# A nanobody against the helical face of HPr

The surface covered by this nanobody lay across two helical stretches of the target and their adjoining loops. It offered a nonpolar patch of alanine, isoleucine and methionine side chains, with a histidine and an arginine to one side. The target was HPr, the small phosphocarrier protein of the bacterial phosphotransferase system.

Target sequence: MLERELIVSNRLGLHARATAKLVQTLSSFRANATLAAKGREVNAKSIMGVMLLAAGQGTSVMVRLDGEDEAEALQALVDLFERRFDEDS

Starting nanobody: QVQLVESGGGMVQPGGSLRLSCAASGFSVSDADLSWVRRAPGKGPEWVSYIDDEEDIILYADSVKGRFTISRDNAKNTLYLQMNSLKPEDTALYYCARLLDDEGNPFYWGQGTQVTVSS

Computed backbone of the complex, before any changes:
């Protein structure tokens, strides 16, 4: 099981399209995935779940990954956050 | 005014198939990020599937992958969910939803259509 704190840096935060990219990224891996922020913990493979975090720009989220491919999943998620979900700001 | 009207639900035996429809008005389905969401008796909402406005991203919950297919018909302004190999745990009220996007369009739900899978 891996845990990592990530910062939401794109201007709109985890809105519909950014959330979809996060879910798409994690769904290619077998690891179980959760995100936690603002006192909530949600299934990171669920668009509805992740949107309920209401994680705006600057929000710290804790990702928890548990599975045989957890390291690869973490790297993919880190890369997505570093690209700011492929958004211009 | 934005409206979403779901239909196509019903009773079906396990292993059966249904196709749900969601007729949209007040916006074009080709311009929206859309989802199917379901609510089983006594449970909260569960996301099922997503399609973006460009059809570059199509997603499914693990519980329905390989069995359900989301699609849309822009000429009819309608979103679909093809449900195959239905199981009793798929029993739920199914909603289509327009998700909040980066253009500020609001999150919106229809009234739902009931799917019951029982022998």
């Amino acid at each position: 099981m891996l845990e990592r704190e990530l910062i939401v840096s794109n201007r709109l935060g985890l809105h519909a399209r950014a959330t979809a990219k996060l879910v798409q990224t994690l769904s290619s891996f077998r690891a179980n995935a959760t995100l936690a922020a603002k006192g909530r913990e949600v299934n990171a493979k669920s668009i509805m779940g992740v949107m309920l975090l209401a994680a705006g720009q600057g929000t710290s989220v804790m990702v928890r990954l548990d599975g045989e491919d957890e390291a690869e999943a973490l790297q993919a998620l880190v890369d997505l956050f570093e690209r700011r979900f492929d958004e211009d700001s | 005014q934005v409206q979403l009207v779901e239909s196509g639900g019903g009773m079906v035996q396990p292993g059966g198939s249904l196709r749900l429809s969601c007729a949209a008005s007040g916006f074009s389905v080709s311009d929206a990020d859309l989802s199917w969401v379901r609510r089983a008796p006594g449970k909260g909402p569960e996301w099922v599937s997503y399609i973006d406005d460009e059809e570059d991203i199509i997603l499914y919950a693990d519980s329905v992958k390989g069995r359900f297919t989301i699609s849309r018909d822009n000429a009819k302004n309608t979103l679909y969910l093809q449900m195959n190999s239905l199981k009793p745990e798929d029993t739920a009220l199914y909603y289509c939803a327009r998700l909040l996007d980066d253009e500020g369009n609001p999150f919106y739900w229809g009234q739902g259509t009931q799917v019951t899978v029982s022998s």

In the starting model, the binder's CDR2 lay along the target helix running from Ala16 to Ser27, its framework covered target Met48, and its CDR3 reached target His15, Ala16 and Met51. Residues are numbered sequentially along each chain, without an antibody scheme.

A script made each step's changes on the best design so far, called the reference. All structures and effects on binding came from computation rather than measurement, so they may be mistaken.

## 1. Positions 33 and 57

The binder received leucine in place of Asp33 in CDR1 and glutamate in place of Ile57 in CDR2. Asp33 had only grazed target Ala16 and Arg17, while Ile57 had rested against target Lys21 and Gln24.

Predicted affinity fell, and the starting design remained the reference. The variant could not be placed reliably on the target, and the loss could not be assigned to either change alone.

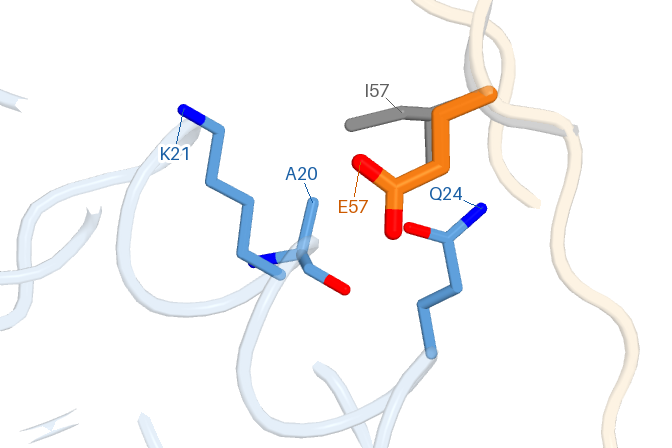
Glutamate (orange) in place of binder Ile57 (gray), overlaid on the earlier pose, with target Ala20, Lys21 and Gln24 in blue. In every panel, a dashed line is a polar contact in that particular model; some don't hold up in repeat predictions, and the text doesn't count them.

## 2. Position 52

Glutamate went in place of Asp52, a CDR2 residue that formed a salt bridge with target Arg17.

The modelled interface deteriorated, and the change was dropped. No dependable pose emerged. Since the charge was conserved, the extra methylene may have put the carboxylate where it fitted less well.

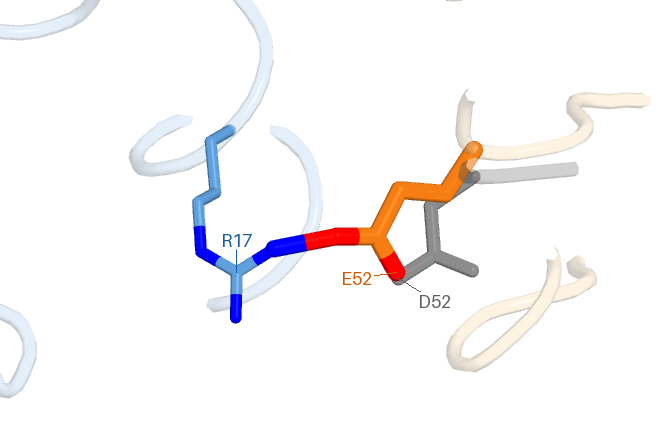
Glutamate in place of binder Asp52, with target Arg17.

## 3. Position 57

This step put glutamine in place of Ile57, the CDR2 side chain lying against target Lys21 and Gln24.

Predicted affinity fell, so isoleucine stayed. The variant's position on the target was uncertain, but a flexible amide plausibly covered the aliphatic parts of those target side chains less well than a branched hydrocarbon.

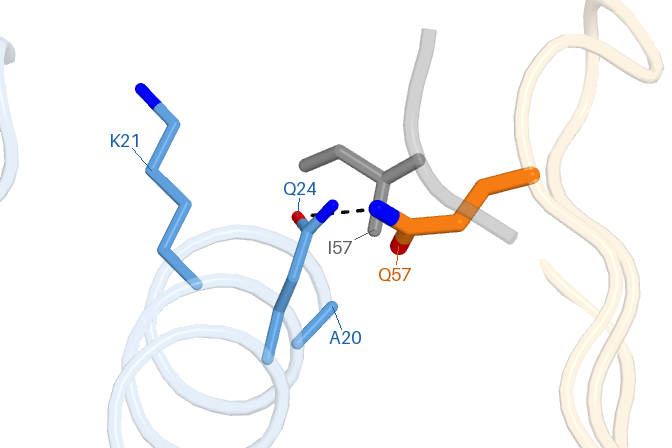
Glutamine in place of binder Ile57, with target Ala20, Lys21 and Gln24.

## 4. Position 99

In CDR3, isoleucine was tried in place of Leu99, which sat against target Ala16 and Met51.

The modelled interface improved greatly, and this variant became the reference. Ile99 itself only brushed target Ala16, Ile47 and Met51. The gains appeared further along the loop: binder Asp101 made a hydrogen bond to the backbone of target Ala16, and binder Pro106 and Phe107 settled against target Leu52. Moving the side-chain branch to the beta carbon probably favored a CDR3 conformation that seated these neighbors better.

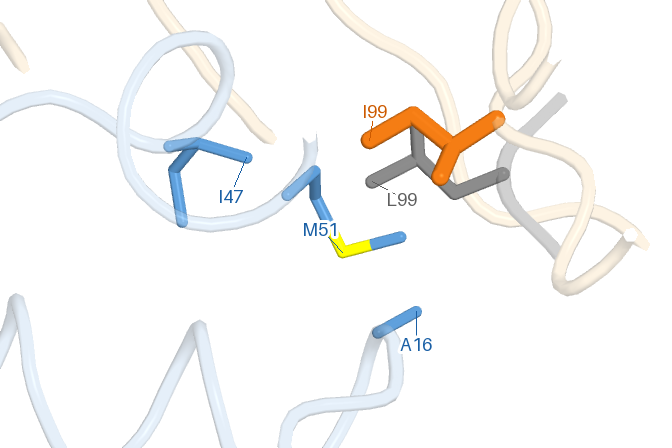
Isoleucine in place of binder Leu99, with target Ala16, Ile47 and Met51.

## 5. Position 103

Proline went in place of Glu103, a CDR3 residue with no consistent contact on the target.

Predicted affinity rose, and the proline was carried forward alongside Ile99. It made only glancing contact with target Ala54, while binder Pro106 lost its contact with target Leu52. The contacts did not explain the gain, although proline may have helped by restricting the loop's backbone.

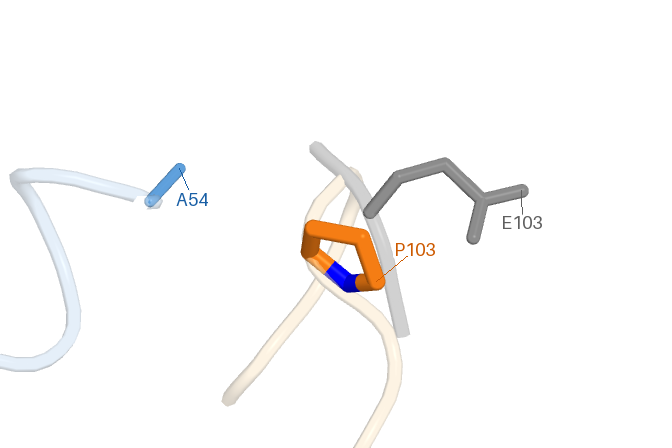
Proline in place of binder Glu103, with target Ala54.

## 6. Position 107

The change here was leucine in place of Phe107, whose ring extended from CDR3 across target Met48, Met51 and Leu52.

Predicted affinity fell sharply, and phenylalanine was retained. Leu107 reached only target Met48. Hydrophobic character alone was apparently insufficient, and the breadth of the ring seemed necessary to span this patch.

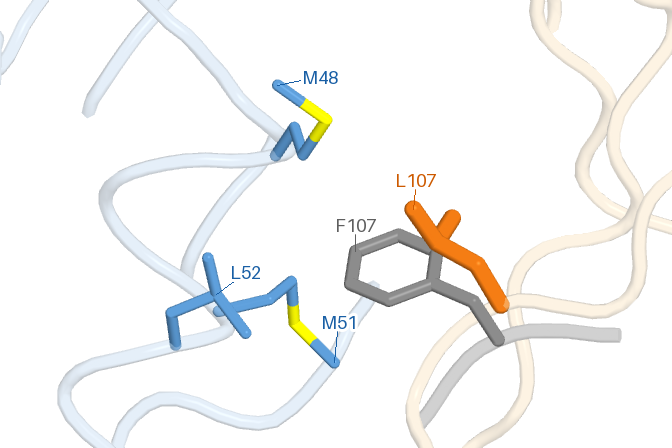
Leucine in place of binder Phe107, with target Met48, Met51 and Leu52.

## 7. Position 57

Aspartate was put in place of binder Ile57, which in the current reference leaned on target Ala20 and Gln24.

The modelled interface deteriorated severely, leaving the reference unchanged. There was no trustworthy pose to inspect. Together with the glutamine result, this suggested a preference for a nonpolar side chain, with a short carboxylate especially costly to shield from water.

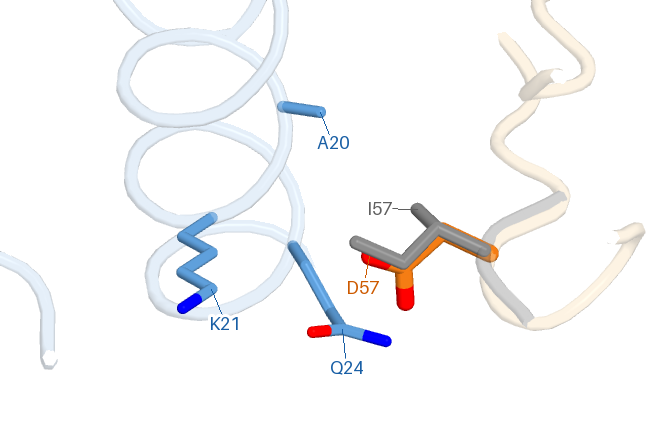
Aspartate in place of binder Ile57, overlaid on the earlier pose, with target Ala20, Lys21 and Gln24.

## 8. Position 101

Serine went in place of Asp101, the CDR3 residue hydrogen-bonded to the backbone of target Ala16.

Predicted affinity fell, and aspartate stayed. Ser101 made no lasting contact with the target. Target Ala16 lay at the start of a helix, where exposed backbone amides commonly welcome a carboxylate, and a shorter, neutral serine probably could not fill that role.

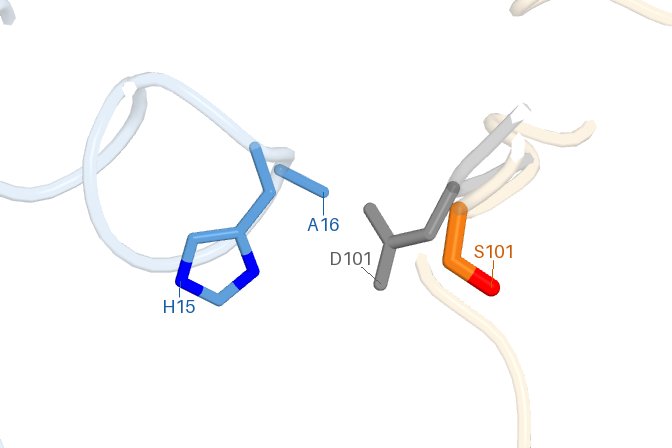
Serine in place of binder Asp101, with target His15 and Ala16.

## 9. Position 59

This step introduced aspartate in place of Leu59, a CDR2 residue nestled among target Ala20, Val23, Gln24 and Ile47.

A large fall in predicted affinity followed, and the change was discarded. The model found no convincing placement for the variant. Leucine had bridged the two helical stretches, so aspartate likely both removed that packing and brought a charge into largely nonpolar surroundings.

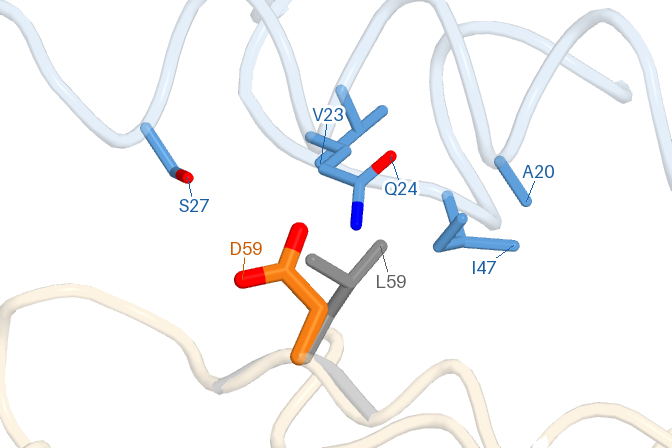
Aspartate in place of binder Leu59, overlaid on the earlier pose, with target Ala20, Val23, Gln24, Ser27 and Ile47.

## 10. Position 99

Serine was tried in place of Ile99 in CDR3, which by now lay against target Met51.

The modelled interface deteriorated markedly, so isoleucine was kept. Ser99 merely skimmed target Ala16 and Met51, and binder Asp101 lost its hydrogen bond to the target Ala16 backbone. That bond had appeared when isoleucine succeeded leucine, which supported the idea that both bulk and branching at position 99 helped to position the loop.

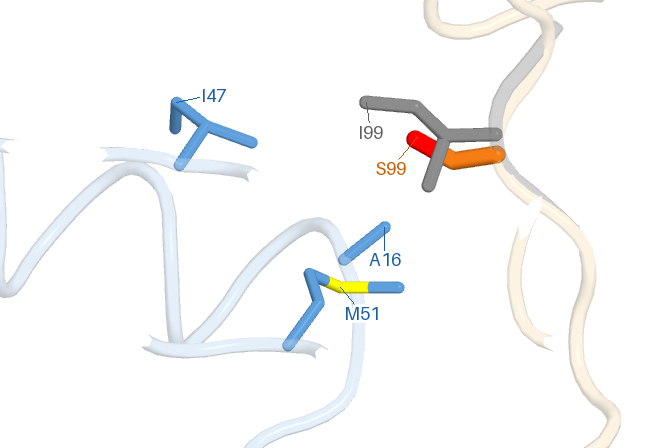
Serine in place of binder Ile99, with target Ala16, Ile47 and Met51.

## 11. Positions 53 and 107

Asparagine in place of Asp53 in CDR2 was combined with valine in place of Phe107 in CDR3. Asp53 had formed a salt bridge with target Arg17, and Phe107 had covered target Met48, Met51 and Leu52.

Predicted affinity fell steeply, and neither change was kept. Neither new side chain engaged the target consistently, and binder Ile99 came away from target Met51. New contacts from binder Trp47 to target Met48 and from binder Asp101 to target His15 did not compensate. Step 6 made the missing ring a likely contributor, but the cost of the lost charge could not be separated from it.

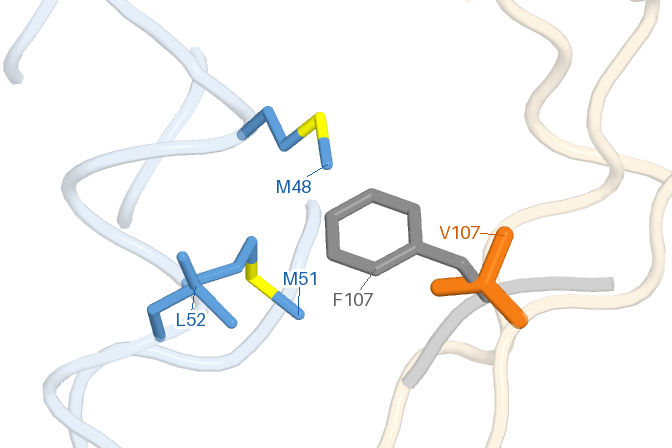
Valine in place of binder Phe107, with target Met48, Met51 and Leu52.

## 12. Positions 29 and 33

CDR1 received phenylalanine in place of Val29 and leucine in place of Asp33. Val29 had made no regular contact with the target, and Asp33 had just grazed target Ala16.

The modelled interface improved, and both changes entered the reference. Phe29 had no steady contact either, but Leu33 lay against target Arg17. Binder Asp101 gained packing and a hydrogen bond with target His15, plus a hydrogen bond to the target Arg17 backbone. Meanwhile binder Ile99 parted from target Met51, and binder Phe107 from target Leu52.

Leucine may have supported the arginine's aliphatic stem, although an indirect contribution from Phe29 remained possible. The same leucine had appeared in step 1, where its glutamate partner or the earlier CDR3 may have accounted for the different result.

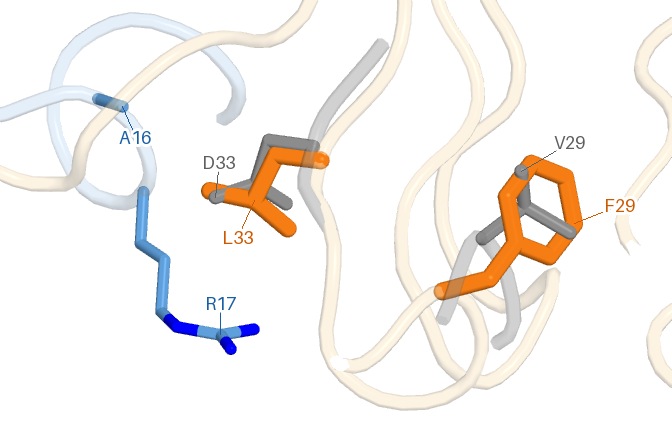
Leucine in place of binder Asp33 and phenylalanine in place of binder Val29, with target Ala16 and Arg17.

## 13. Positions 53 and 107

The binder took histidine in place of Asp53, the salt-bridge partner of target Arg17, and isoleucine in place of Phe107, which rested on target Met48 and Met51.

There was a large deterioration in the modelled interface, and the reference stood. His53 scarcely reached target Arg17, and Ile107 only brushed target Met51. Binder Ile99 regained target Met51, but binder Leu59 lost target Ile47. Once more an aliphatic residue failed to reproduce the ring's contacts, though the broken salt bridge may also have mattered.

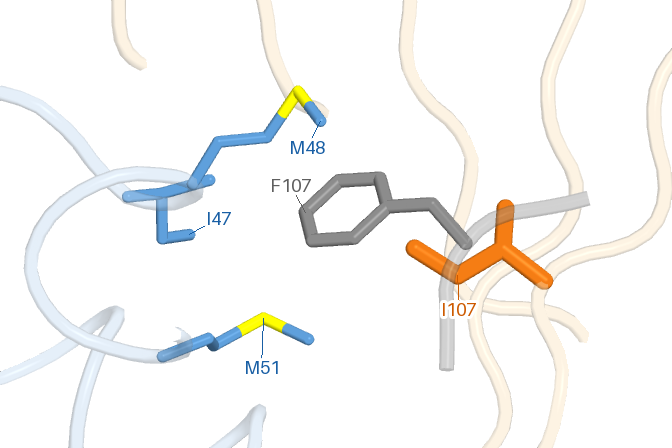
Isoleucine in place of binder Phe107, with target Ile47, Met48 and Met51.

## 14. Positions 50 and 107

Aspartate went in place of both Tyr50 in CDR2 and Phe107 in CDR3. The tyrosine had covered target Ala20 and Ile47, and the phenylalanine target Met48 and Met51.

Predicted affinity fell heavily, and both rings were retained. No reliable complex was obtained. Presenting two carboxylates to a hydrophobic surface was the probable cause, with the share of each unknown.

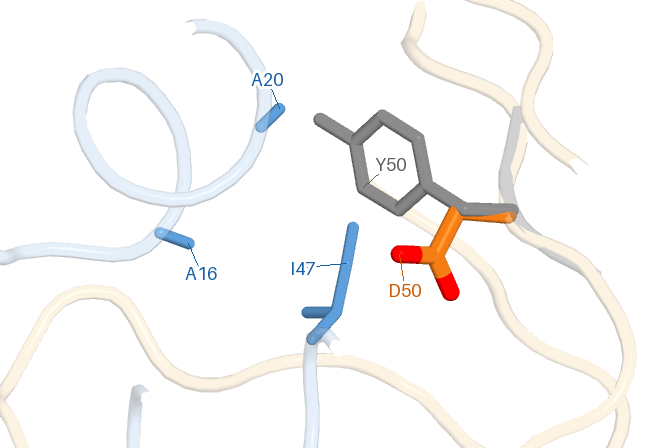
Aspartate in place of binder Tyr50, overlaid on the earlier pose, with target Ala16, Ala20 and Ile47.

## 15. Position 31

Glycine was put in place of Asp31, a CDR1 residue in marginal contact with target Arg17.

Predicted affinity was essentially unchanged, and the reference kept its aspartate. Gly31 had similarly faint contact with that arginine, suggesting that the side chain here contributed little.

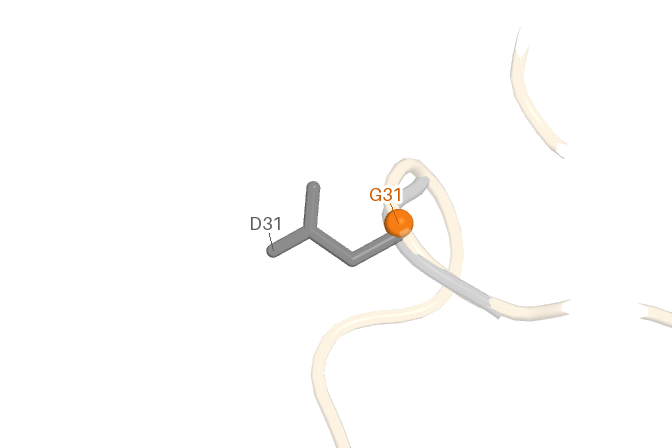
Glycine in place of binder Asp31, with no target residue near enough to be drawn.

## 16. Position 33

Serine went in place of Leu33, the CDR1 residue lying against target Arg17.

The modelled interface deteriorated, so leucine remained. Ser33 had no persistent contact with the target, and binder Asp101 lost its interactions with target His15 and the target Arg17 backbone. These were the very contacts gained in step 12. Because binder Phe29 was still present, their loss pointed to Leu33 as a support for that network.

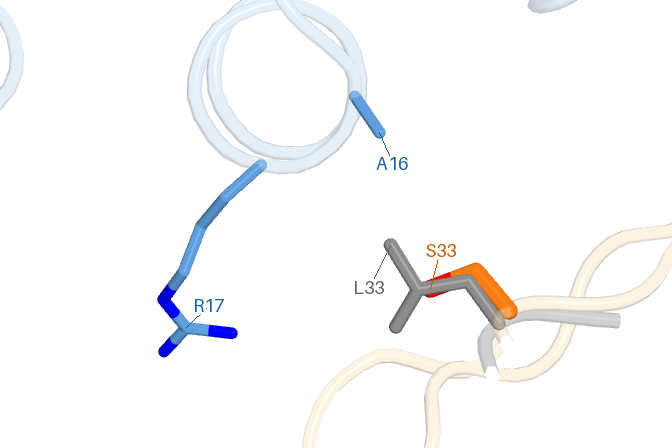
Serine in place of binder Leu33, with target Ala16 and Arg17.

## The resulting design

The best design was the reference established in step 12, whose predicted affinity was far above that of the start. It carried phenylalanine in place of Val29, leucine in place of Asp33, isoleucine in place of Leu99 and proline in place of Glu103.

Final sequence: QVQLVESGGGMVQPGGSLRLSCAASGFSFSDALLSWVRRAPGKGPEWVSYIDDEEDIILYADSVKGRFTISRDNAKNTLYLQMNSLKPEDTALYYCARILDDPGNPFYWGQGTQVTVSS

Its interface was modelled with confidence and extended well into the framework. Binder Pro45 and Trp109 met target Met48, and binder Trp47 covered target Ser46 and Ile47. Binder Asp62 formed a salt bridge with target Lys45, while binder Lys65 hydrogen-bonded to the backbone of target Ser27.

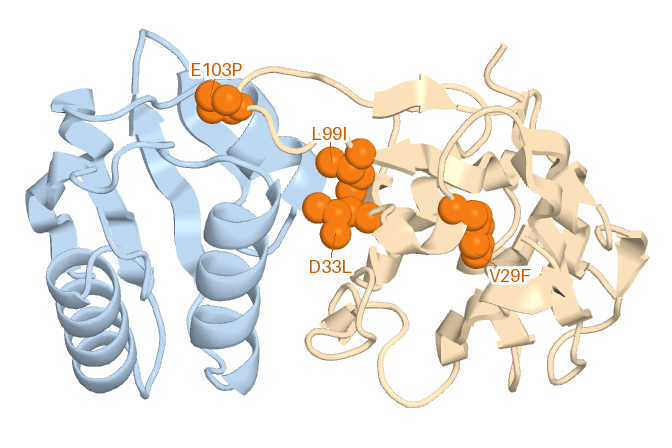
The final complex, with the target in pale blue, the binder in pale orange and side chains that differ from the start as orange spheres.

## What this surface asked of a binder

The predictions favored nonpolar cover over the helices: a broad aromatic ring at binder position 107 for target Met48 and Met51, leucine at 59 between target Val23 and Ile47, and isoleucine at 57 beside target Ala20 and Gln24. Binder Tyr50 belonged to the same layer, although it was never changed alone.

Around target His15, Ala16 and Arg17, they favored aspartate at binder position 101, apparently supported by leucine at 33. Binder Asp53 also paired with target Arg17, but its separate value was untested. Isoleucine at 99 and proline at 103 were preferred in CDR3, probably for their influence on the loop's shape.

The predictions argued against polar or acidic side chains at binder positions 57 and 59, smaller aliphatic ones at 107, a longer acid at 52, and serine at 33, 99 or 101.